Substitutions in a minibinder against a bacterial restriction-modification specificity domain

The target is a bacterial protein containing a type I restriction-modification DNA specificity domain, the kind of domain that determines which DNA sequence such a system recognizes.

Target sequence: MGKWKECIIGDIGTVVGGATPSTKKIDNYENGTIAWITPKDLSNFSGRYISRGERNITETGLKSCSAQLMPKNSVLFTSRAPIGYVAIAENEVCTNQGFKSVVPNENTDFLFLYYLLKYNKENIENMGSGTTFKEVSGKTMREIVVKVPETIEEQHKIAEILGTIDDKIEENVKINKNLAA

Starting binder, 74 residues: MTKEEAKKEAEKIIKEYKGDDIPLVAKMERDGKFYLGILYIDKKGNKEVEVFQFDKEQKEAMDILYELALERVK

A model of the two together, with the target as the first chain:
């Protein structure tokens, strides 16, 4: 078993927020080809990878607001309404303001990061501020303490074992190796 | 299943990995079910993940298997 260290999310990736182009300007959305993800897109989402939202934006829309494109394999994380939906960008995407997503650095396996955020969701939510409408700020997200393996090889092993479990579940492959008959 | 019966079954399962390396084991809960993954390297050097599924009533049996597998982790 490899050794683990404490660090903050800001040590393993770059936290990226989102924005909403004005909905009063149809040119920001009509025929939009730039993936723009909202928490609603994840509310009934059953997979791990997302490639676009129900409604997407144009280049005009992207340039009209502070939304930032994130590369493939960035890990999307909702920071409000609700906190804790997680998905992996299957291609370049941006999001609305309901996200504080993490772009993994070169020493961080993206699938490990997905599971790290997924299984730290309760801890992250508890760091949110507000009583009625909890939200996690970009600063709070960057400063969240996590435990990670000291080496990327251990990250790969963790990602492989958890990913294979999910792969088998999602492929409807029968998992027949139970202890009891 | 008694605790003793669960341990005997887990020992039978772990015996199947005699001669293999087990770099990691992991537990996962999804949709009310519990899963145990054993990442192992067989005698030929092939890396595989074997996945076991458990119902909520079988959680103790899963934990027993997990602990036995964990003793093999290096």
């Amino acid at each position: 078993m490899g050794k683990w260290k404490e660090c903050i999310i800001g040590d393993i990736g770059t936290v990226v927020g989102g924005a909403t182009p004005s909905t009063k300007k149809i040119d920001n959305y009509e025929n939009g080809t730039i993936a723009w993800i909202t928490p609603k897109d994840l509310s009934n989402f059953s997979g791990r990878y997302i490639s676009r939202g129900e409604r997407n934006i144009t280049e005009t829309g992207l340039k009209s607001c502070s939304a930032q494109l994130m590369p493939k394999n960035s890990v999307l994380f909702t920071s409000r309404a609700p906190i804790g939906y997680v998905a992996i960008a299957e291609n370049e995407v941006c999001t609305n303001q309901g996200f504080k997503s993490v772009v993994p650095n070169e020493n961080t396996d993206f699938l490990f990061l997905y599971y790290l955020l997924k299984y730290n969701k309760e801890n992250i939510e508890n760091m949110g501020s507000g009583t009625t409408f909890k939200e996690v700020s970009g600063k709070t997200m960057r400063e969240i303490v996590v435990k990670v393996p000291e080496t990327i090889e251990e990250q790969h092993k963790i990602a492989e074992i958890l990913g294979t479990i999910d792969d088998k579940i999602e492929e409807n492959v029968k998992i027949n190796k139970n202890l009891a008959a | 299943m008694t605790k003793e019966e669960a341990k005997k079954e887990a020992e039978k399962i772990i015996k199947e990995y005699k001669g293999d390396d087990i770099p990691l084991v992991a537990k996962m809960e999804r949709d009310g079910k519990f899963y145990l993954g054993i990442l192992y390297i067989d005698k030929k050097g092939n890396k595989e993940v074997e996945v076991f599924q458990f119902d909520k009533e079988q959680k103790e049996a899963m934990d027993i298997l997990y602990e036995l597998a964990l003793e093999r982790v290096k």

The site is mostly helical. Target Ile161, Leu162, Ile165 and Ile169 form a hydrophobic stripe bordered by Lys157, Glu160, Thr164, Asp166 and Lys168. Tyr115 and Lys118 lie alongside, and the target's Met1 and its loop from Ile175 to Leu179 complete the surface. The binder covers it mainly with three strands.

Every structure here, and every gain, loss or tie, is computed rather than measured. Each variant is built on the best design so far, the incumbent, and compared with it. All substitutions are in the binder.

1. Val49Leu ranks far lower. Val49, on the third strand, rests against target Ile161 and Thr164, and its backbone hydrogen-bonds to target Lys168. With leucine, the complex cannot be modelled reliably. Both side chains are hydrophobic, so shape is the likely issue: valine is compact and suits a strand, while leucine reaches farther toward the helix.

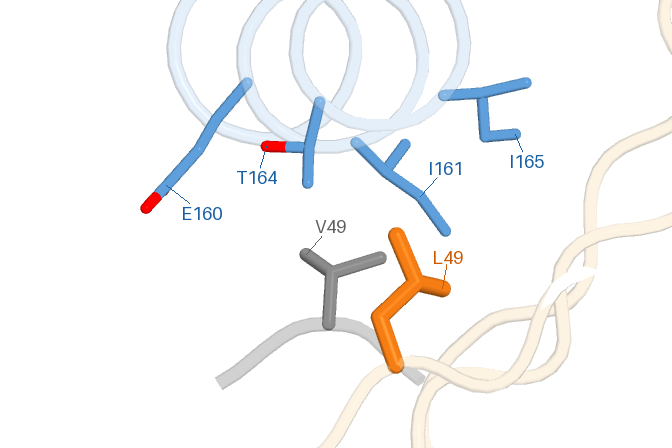
Val49Leu beside target Glu160, Ile161, Thr164 and Ile165, with the old side chain gray, the new one orange and target residues blue. In every panel, a dashed line is a polar contact in that particular model; the text goes by what most predictions agree on, which may be fewer bonds.

2. Arg30Leu is predicted to be severely damaging. From the first strand, Arg30 forms salt bridges with target Asp166 and Glu170 and lies against Ile169. The variant has no dependable placement on the target. Leucine could supply nonpolar contact but cannot pair with a carboxylate, which suggests that this acidic patch needs a positive partner.

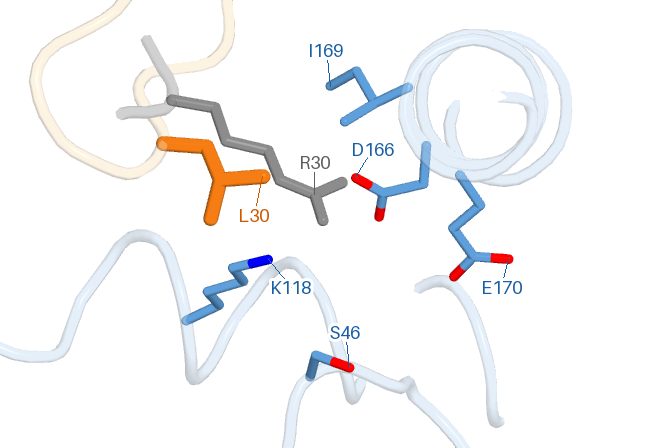
Arg30Leu with target Lys118, Asp166, Ile169 and Glu170.

3. Leu39Asn gives a poorer predicted binder. Leu39, on the second strand, leans on target Lys157, whereas asparagine meets Ile161. Binder Leu24 also picks up Ile161, and binder Lys47 stops packing against target Glu160. A short polar amide is probably a worse match than leucine for the hydrocarbon stem of a lysine and the isoleucine next to it.

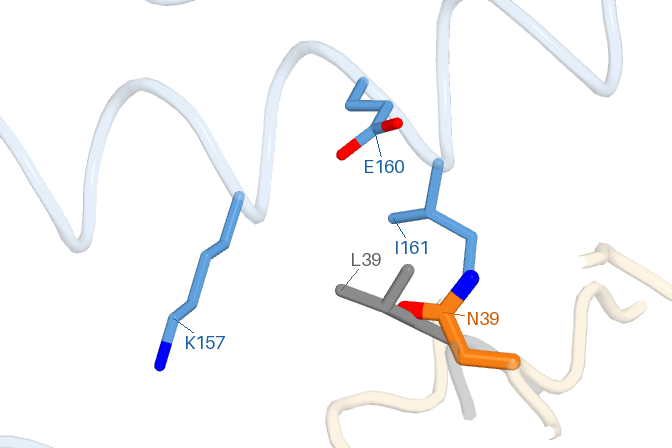
Leu39Asn with target Lys157, Glu160 and Ile161.

4. Ala26Val with Val73Ser ranks much lower. Ala26, on the first strand, sits against target Ile161, and valine adds Leu162. However, binder Met28 loses target Asp166, and binder Val49 loses its backbone hydrogen bond. Loop position 73 only grazes target Met1 with either residue. Extra bulk at 26 may push the sheet out of place, though the pair cannot be separated.

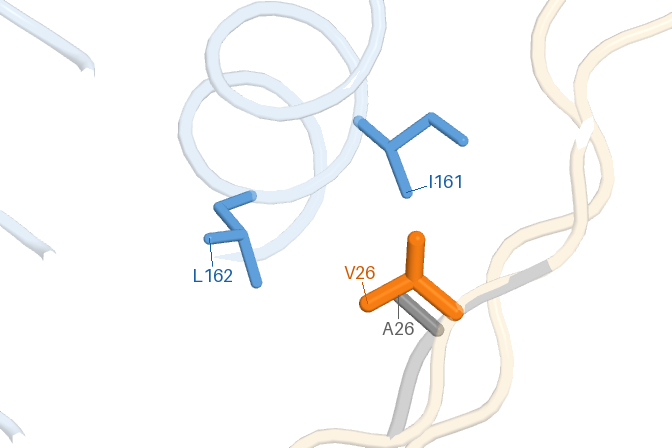
Ala26Val with target Ile161 and Leu162.

5. Met28Phe with Lys74Tyr is a far poorer predicted binder. Met28, on the first strand, fits among target Tyr115, Leu162, Ile165 and Asp166, while the terminal Lys74 makes a backbone hydrogen bond with target Met1. No credible pose remains. A rigid ring may not fit where flexible methionine does, but the terminal substitution could also contribute.

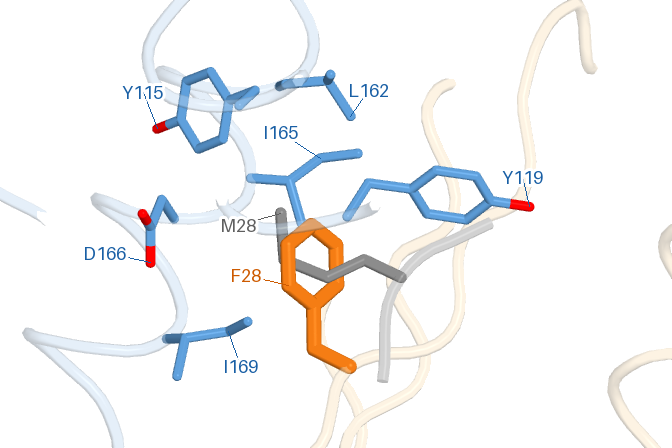
Met28Phe with target Tyr115, Tyr119, Leu162, Ile165 and Asp166.

6. Leu65Met is predicted to be damaging. Neither residue makes a lasting target contact from this spot on the binder's second helix, although binder Ile13 loses its contact with target Leu179. The effect may pass through the binder's own packing; the interface offers little explanation.

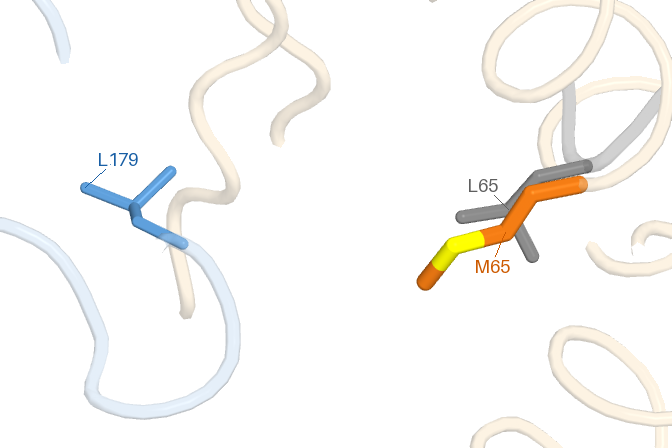
Leu65Met with target Leu179.

7. Arg30Lys is predicted to be tolerated, ranking about level, and the incumbent stays. Lysine keeps the salt bridge to target Asp166 and the contact with Ile169 but gives up Glu170. Set against the leucine variant, this suggests that a long, positive side chain reaching Asp166 is what counts, and that the Glu170 bridge is dispensable.

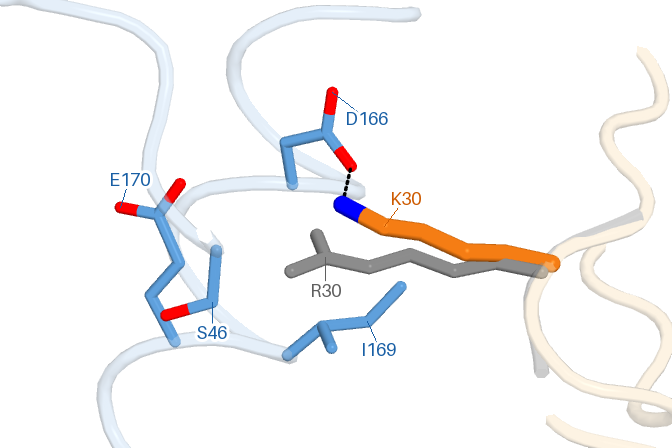
Arg30Lys with target Asp166, Ile169 and Glu170.

8. Ala26Gly with Leu39Tyr ranks lower. Without the alanine methyl, position 26 merely brushes target Ile161 and Ile165. Tyr39 moves from target Lys157 to Ile161, as asparagine did, and the backbone hydrogen bond from binder Val49 to target Lys168 disappears. A gap at 26, an awkward ring at 39, or both could be responsible.

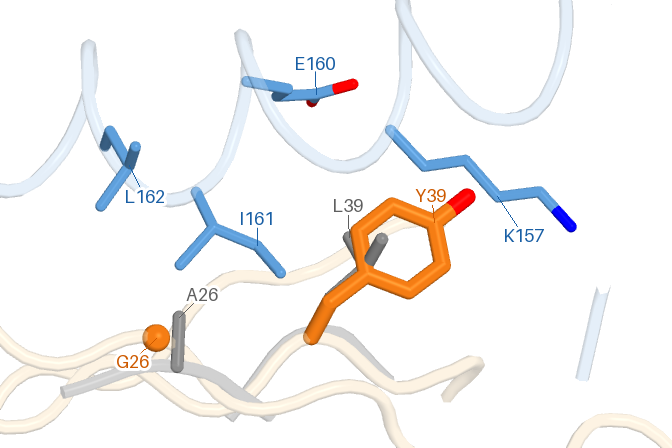
Leu39Tyr and Ala26Gly with target Lys157, Glu160, Ile161 and Leu162.

9. Phe52Asp makes a much poorer predicted binder. Phe52, on the third strand, has only glancing contact with target Ile175 and Lys177, yet the aspartate variant cannot be docked with confidence. Such faint contacts hardly explain the drop. Aspartate is a poor strand former, and removing the ring may also unsettle the binder's fold.

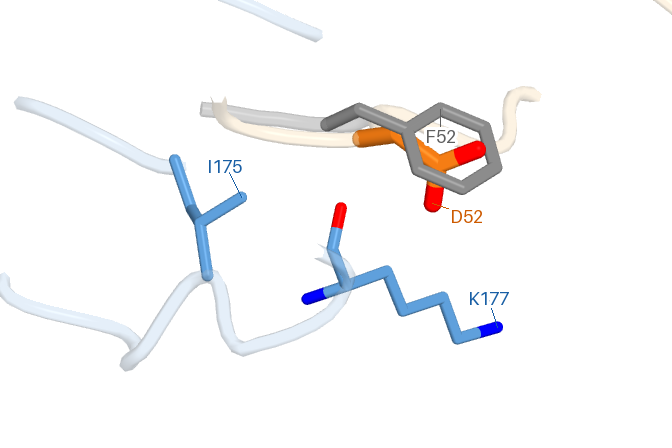
Phe52Asp, with the variant laid onto the earlier design's pose, near target Ile175 and Lys177.

10. Met28Gln ranks far below the incumbent. Glutamine keeps target Ile165, and both touches and hydrogen-bonds to Tyr119, but it abandons Tyr115, Leu162 and Asp166. Binder Leu39 also comes away from target Lys157. Since glutamine is about as long as methionine, this single substitution suggests that the pocket prefers nonpolar filling, for which a new hydrogen bond is poor compensation.

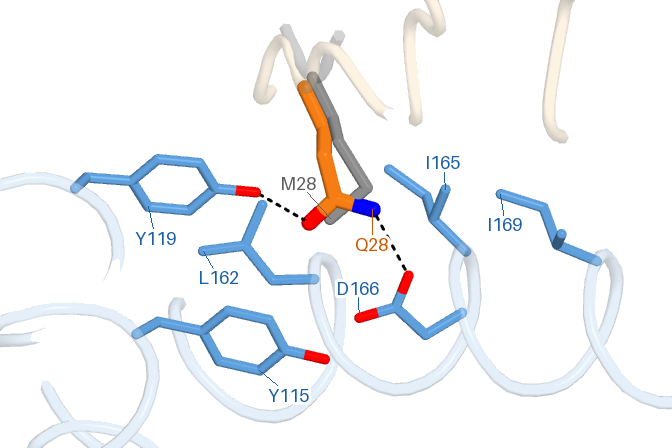
Met28Gln with target Tyr115, Tyr119, Leu162, Ile165 and Asp166.

11. Pro23Leu with Asp31Asn ranks higher and becomes the incumbent. On the first strand, Pro23 scarcely reaches target Lys157, while leucine settles against it. Loop position 31 has no persistent target contact either way. The gain comes even though binder Arg30 loses target Glu170 and nears the like-charged Lys118, and binder Val49 loses its backbone hydrogen bond. Better packing and a more regular strand at 23 are plausible reasons, but removing the charge at 31 may help too.

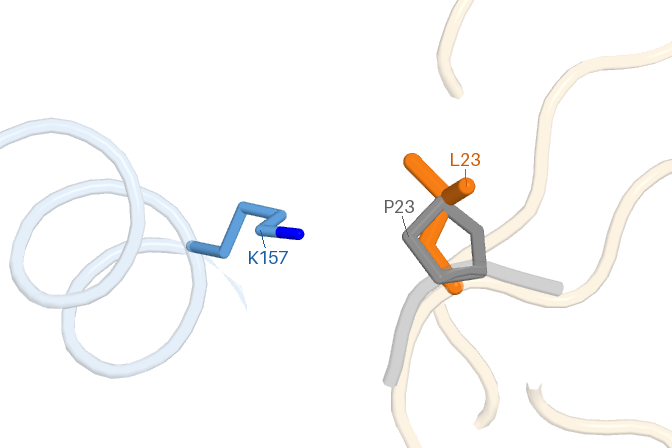
Pro23Leu with target Lys157.

12. Gly37Trp is predicted to be highly damaging. Gly37, on the second strand, lies just within reach of target Ile161 and Ile165. Tryptophan leaves no trustworthy model of the complex. The near absence of contact at a glycine need not mean there is a cavity: the helix probably passes too close to admit an indole ring.

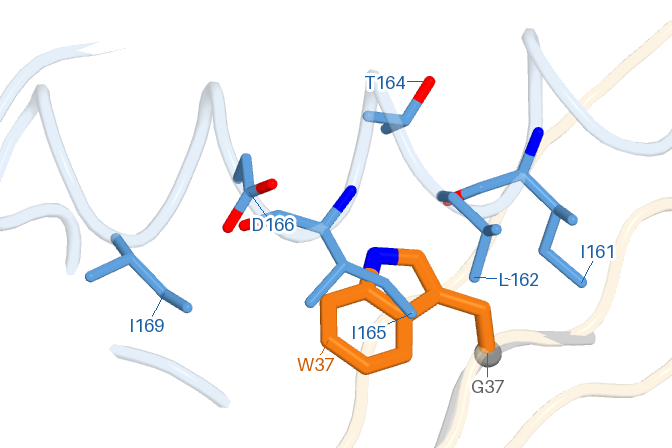
Gly37Trp, with the variant laid onto the earlier design's pose, beside target Ile161, Leu162, Thr164 and Ile165.

13. Lys18Glu with Lys33Leu ranks about the same and is not carried forward. Neither loop position 18 nor second-strand position 33 engages the target, before or after. Elsewhere, binder Leu24, Val49 and Val51 gain contacts along the helix, while binder Met28 and Lys47 lose some packing. These lysines appear to matter little to the interface, at least when replaced together.

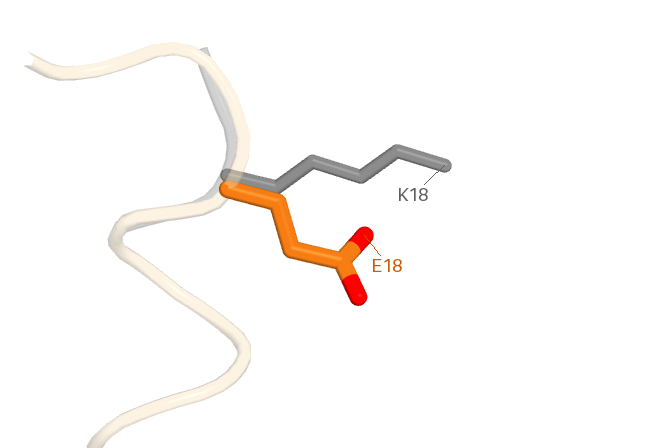
Lys18Glu, with no target residue close enough to be drawn.

14. Lys47Ala ranks far lower. Lys47, on the third strand, lies along target Glu160 and forms a salt bridge with it, while alanine can barely reach that residue. With no other contact changes noted, the lost charge pair at the edge of the hydrophobic stripe is the likely cause.

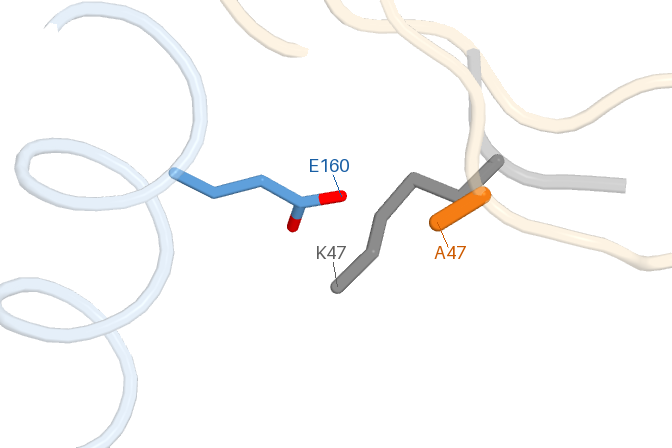
Lys47Ala with target Glu160.

15. Leu24Gly is a better predicted binder and takes over as incumbent. Leu24, on the first strand, presses against target Lys157 and Ile158, whereas glycine only skims Ile161. Meanwhile binder Ala26 gains target Leu162 and binder Met28 gains target Tyr115, although binder Lys47 packs less against Glu160. Removing the side chain may let the strand seat more closely, so a residue that touches the target is not necessarily helping.

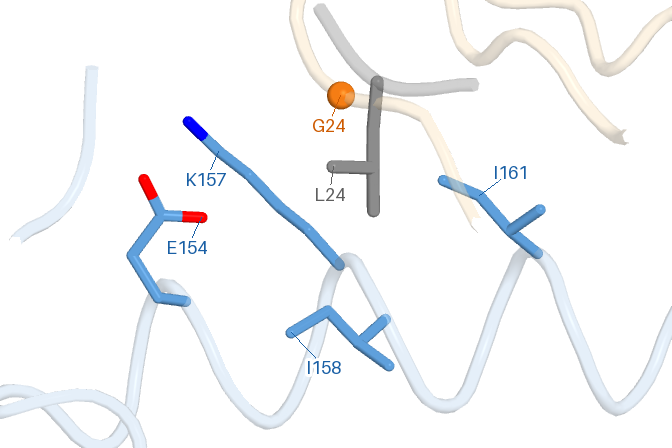
Leu24Gly with target Glu154, Lys157, Ile158 and Ile161.

16. Lys27Phe with Val51Glu is predicted to be damaging. Val51, on the third strand, rests on target Ile165 and Lys168. In the variant the binder shifts, and Glu51 meets target Ile169 and hydrogen-bonds to Asn172. First-strand position 27 goes from grazing target Leu162 to a backbone hydrogen bond with Tyr119. Binder Met28 and Glu29 find new partners, but binder Ala26 loses target Ile161 and Leu162, and binder Tyr35 loses Ile165. A carboxylate may be unwelcome over the hydrophobic stripe, though either substitution could drive the movement.

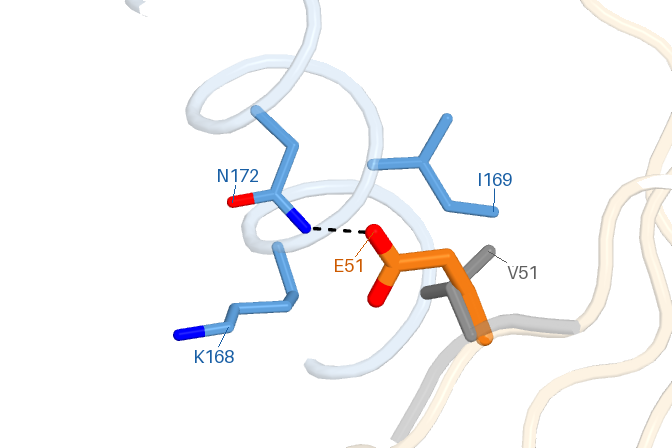
Val51Glu, with the old binder laid onto the new pose, near target Lys168, Ile169 and Asn172.

17. Glu16Lys with Phe52Tyr is predicted to be advantageous, and both enter the incumbent. Position 16, on the first helix, stays clear of the target. Phe52 has no stable target contact in the design being replaced, whereas tyrosine packs against target Asn176. Unlike aspartate, it preserves the aromatic ring, and its hydroxyl may suit this polar loop. The charge reversal at 16 could share the credit.

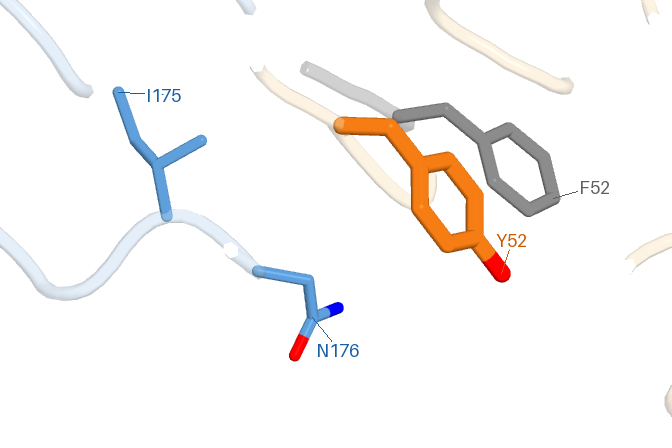
Phe52Tyr with target Ile175 and Asn176.

18. Ala26Phe with Glu50Gln ranks much lower. Phe26 keeps target Ile161 and Leu162 and adds the target's Met1 and Ile158. On the third strand, Gln50 loses the hydrogen bond that glutamate made to target Asn176. Binder Val51 gains target Thr164, but binder Met28 loses Tyr115 and binder Val49 loses Ile161. As with valine, bulk at 26 may pry neighbors off the helix, although the missing hydrogen bond could also account for the drop.

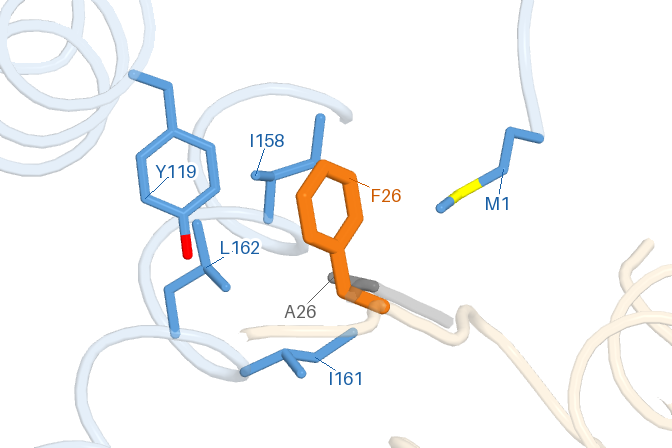
Ala26Phe with target Met1, Tyr119, Ile158, Ile161 and Leu162.

The best design overall is variant 17, which carries Glu16Lys, Pro23Leu, Leu24Gly, Asp31Asn and Phe52Tyr. It ranks far higher than the starting binder, and its interface is predicted with confidence.

Final sequence: MTKEEAKKEAEKIIKKYKGDDILGVAKMERNGKFYLGILYIDKKGNKEVEVYQFDKEQKEAMDILYELALERVK

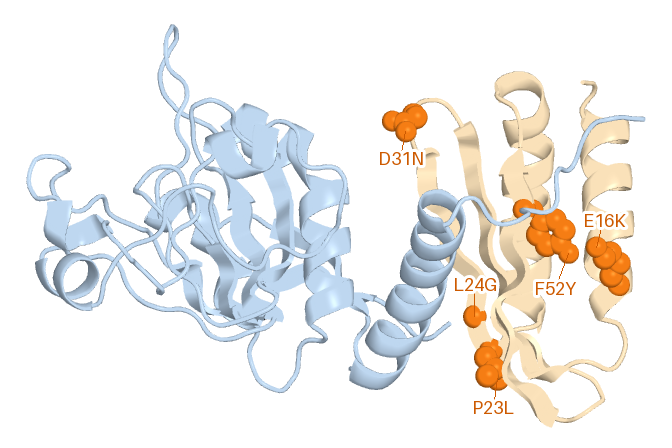
The final complex, with the target pale blue, the binder pale orange and side chains that differ from the start shown as orange spheres.

The predictions favor a sheet that lies close against the target's hydrophobic stripe. Binder Met28 provides flexible, nonpolar filling among target Tyr115, Leu162 and Ile165. Compact valines at binder 49 and 51, with Tyr35 and Leu39, cover the stripe and its borders. Glycine is preferred to leucine at binder 24 and to tryptophan at 37. Alanine looks best at 26, though its alternatives were only tested in pairs.

Around that core, the predictions favor long, positive side chains: lysine at binder 47 for target Glu160, and arginine or lysine at 30 for target Asp166. At one end, binder Leu23 makes a backbone hydrogen bond to target Lys157. At the other, target Asn176 is held by binder Glu50, an aromatic residue at 52, and the backbones of Val51 and Gln53.

The changes to avoid, on these predictions, are extra bulk where the sheet meets the helix, polar replacements for its hydrophobic contacts, aspartate at 52, and loss of the positive charge at 30 or 47.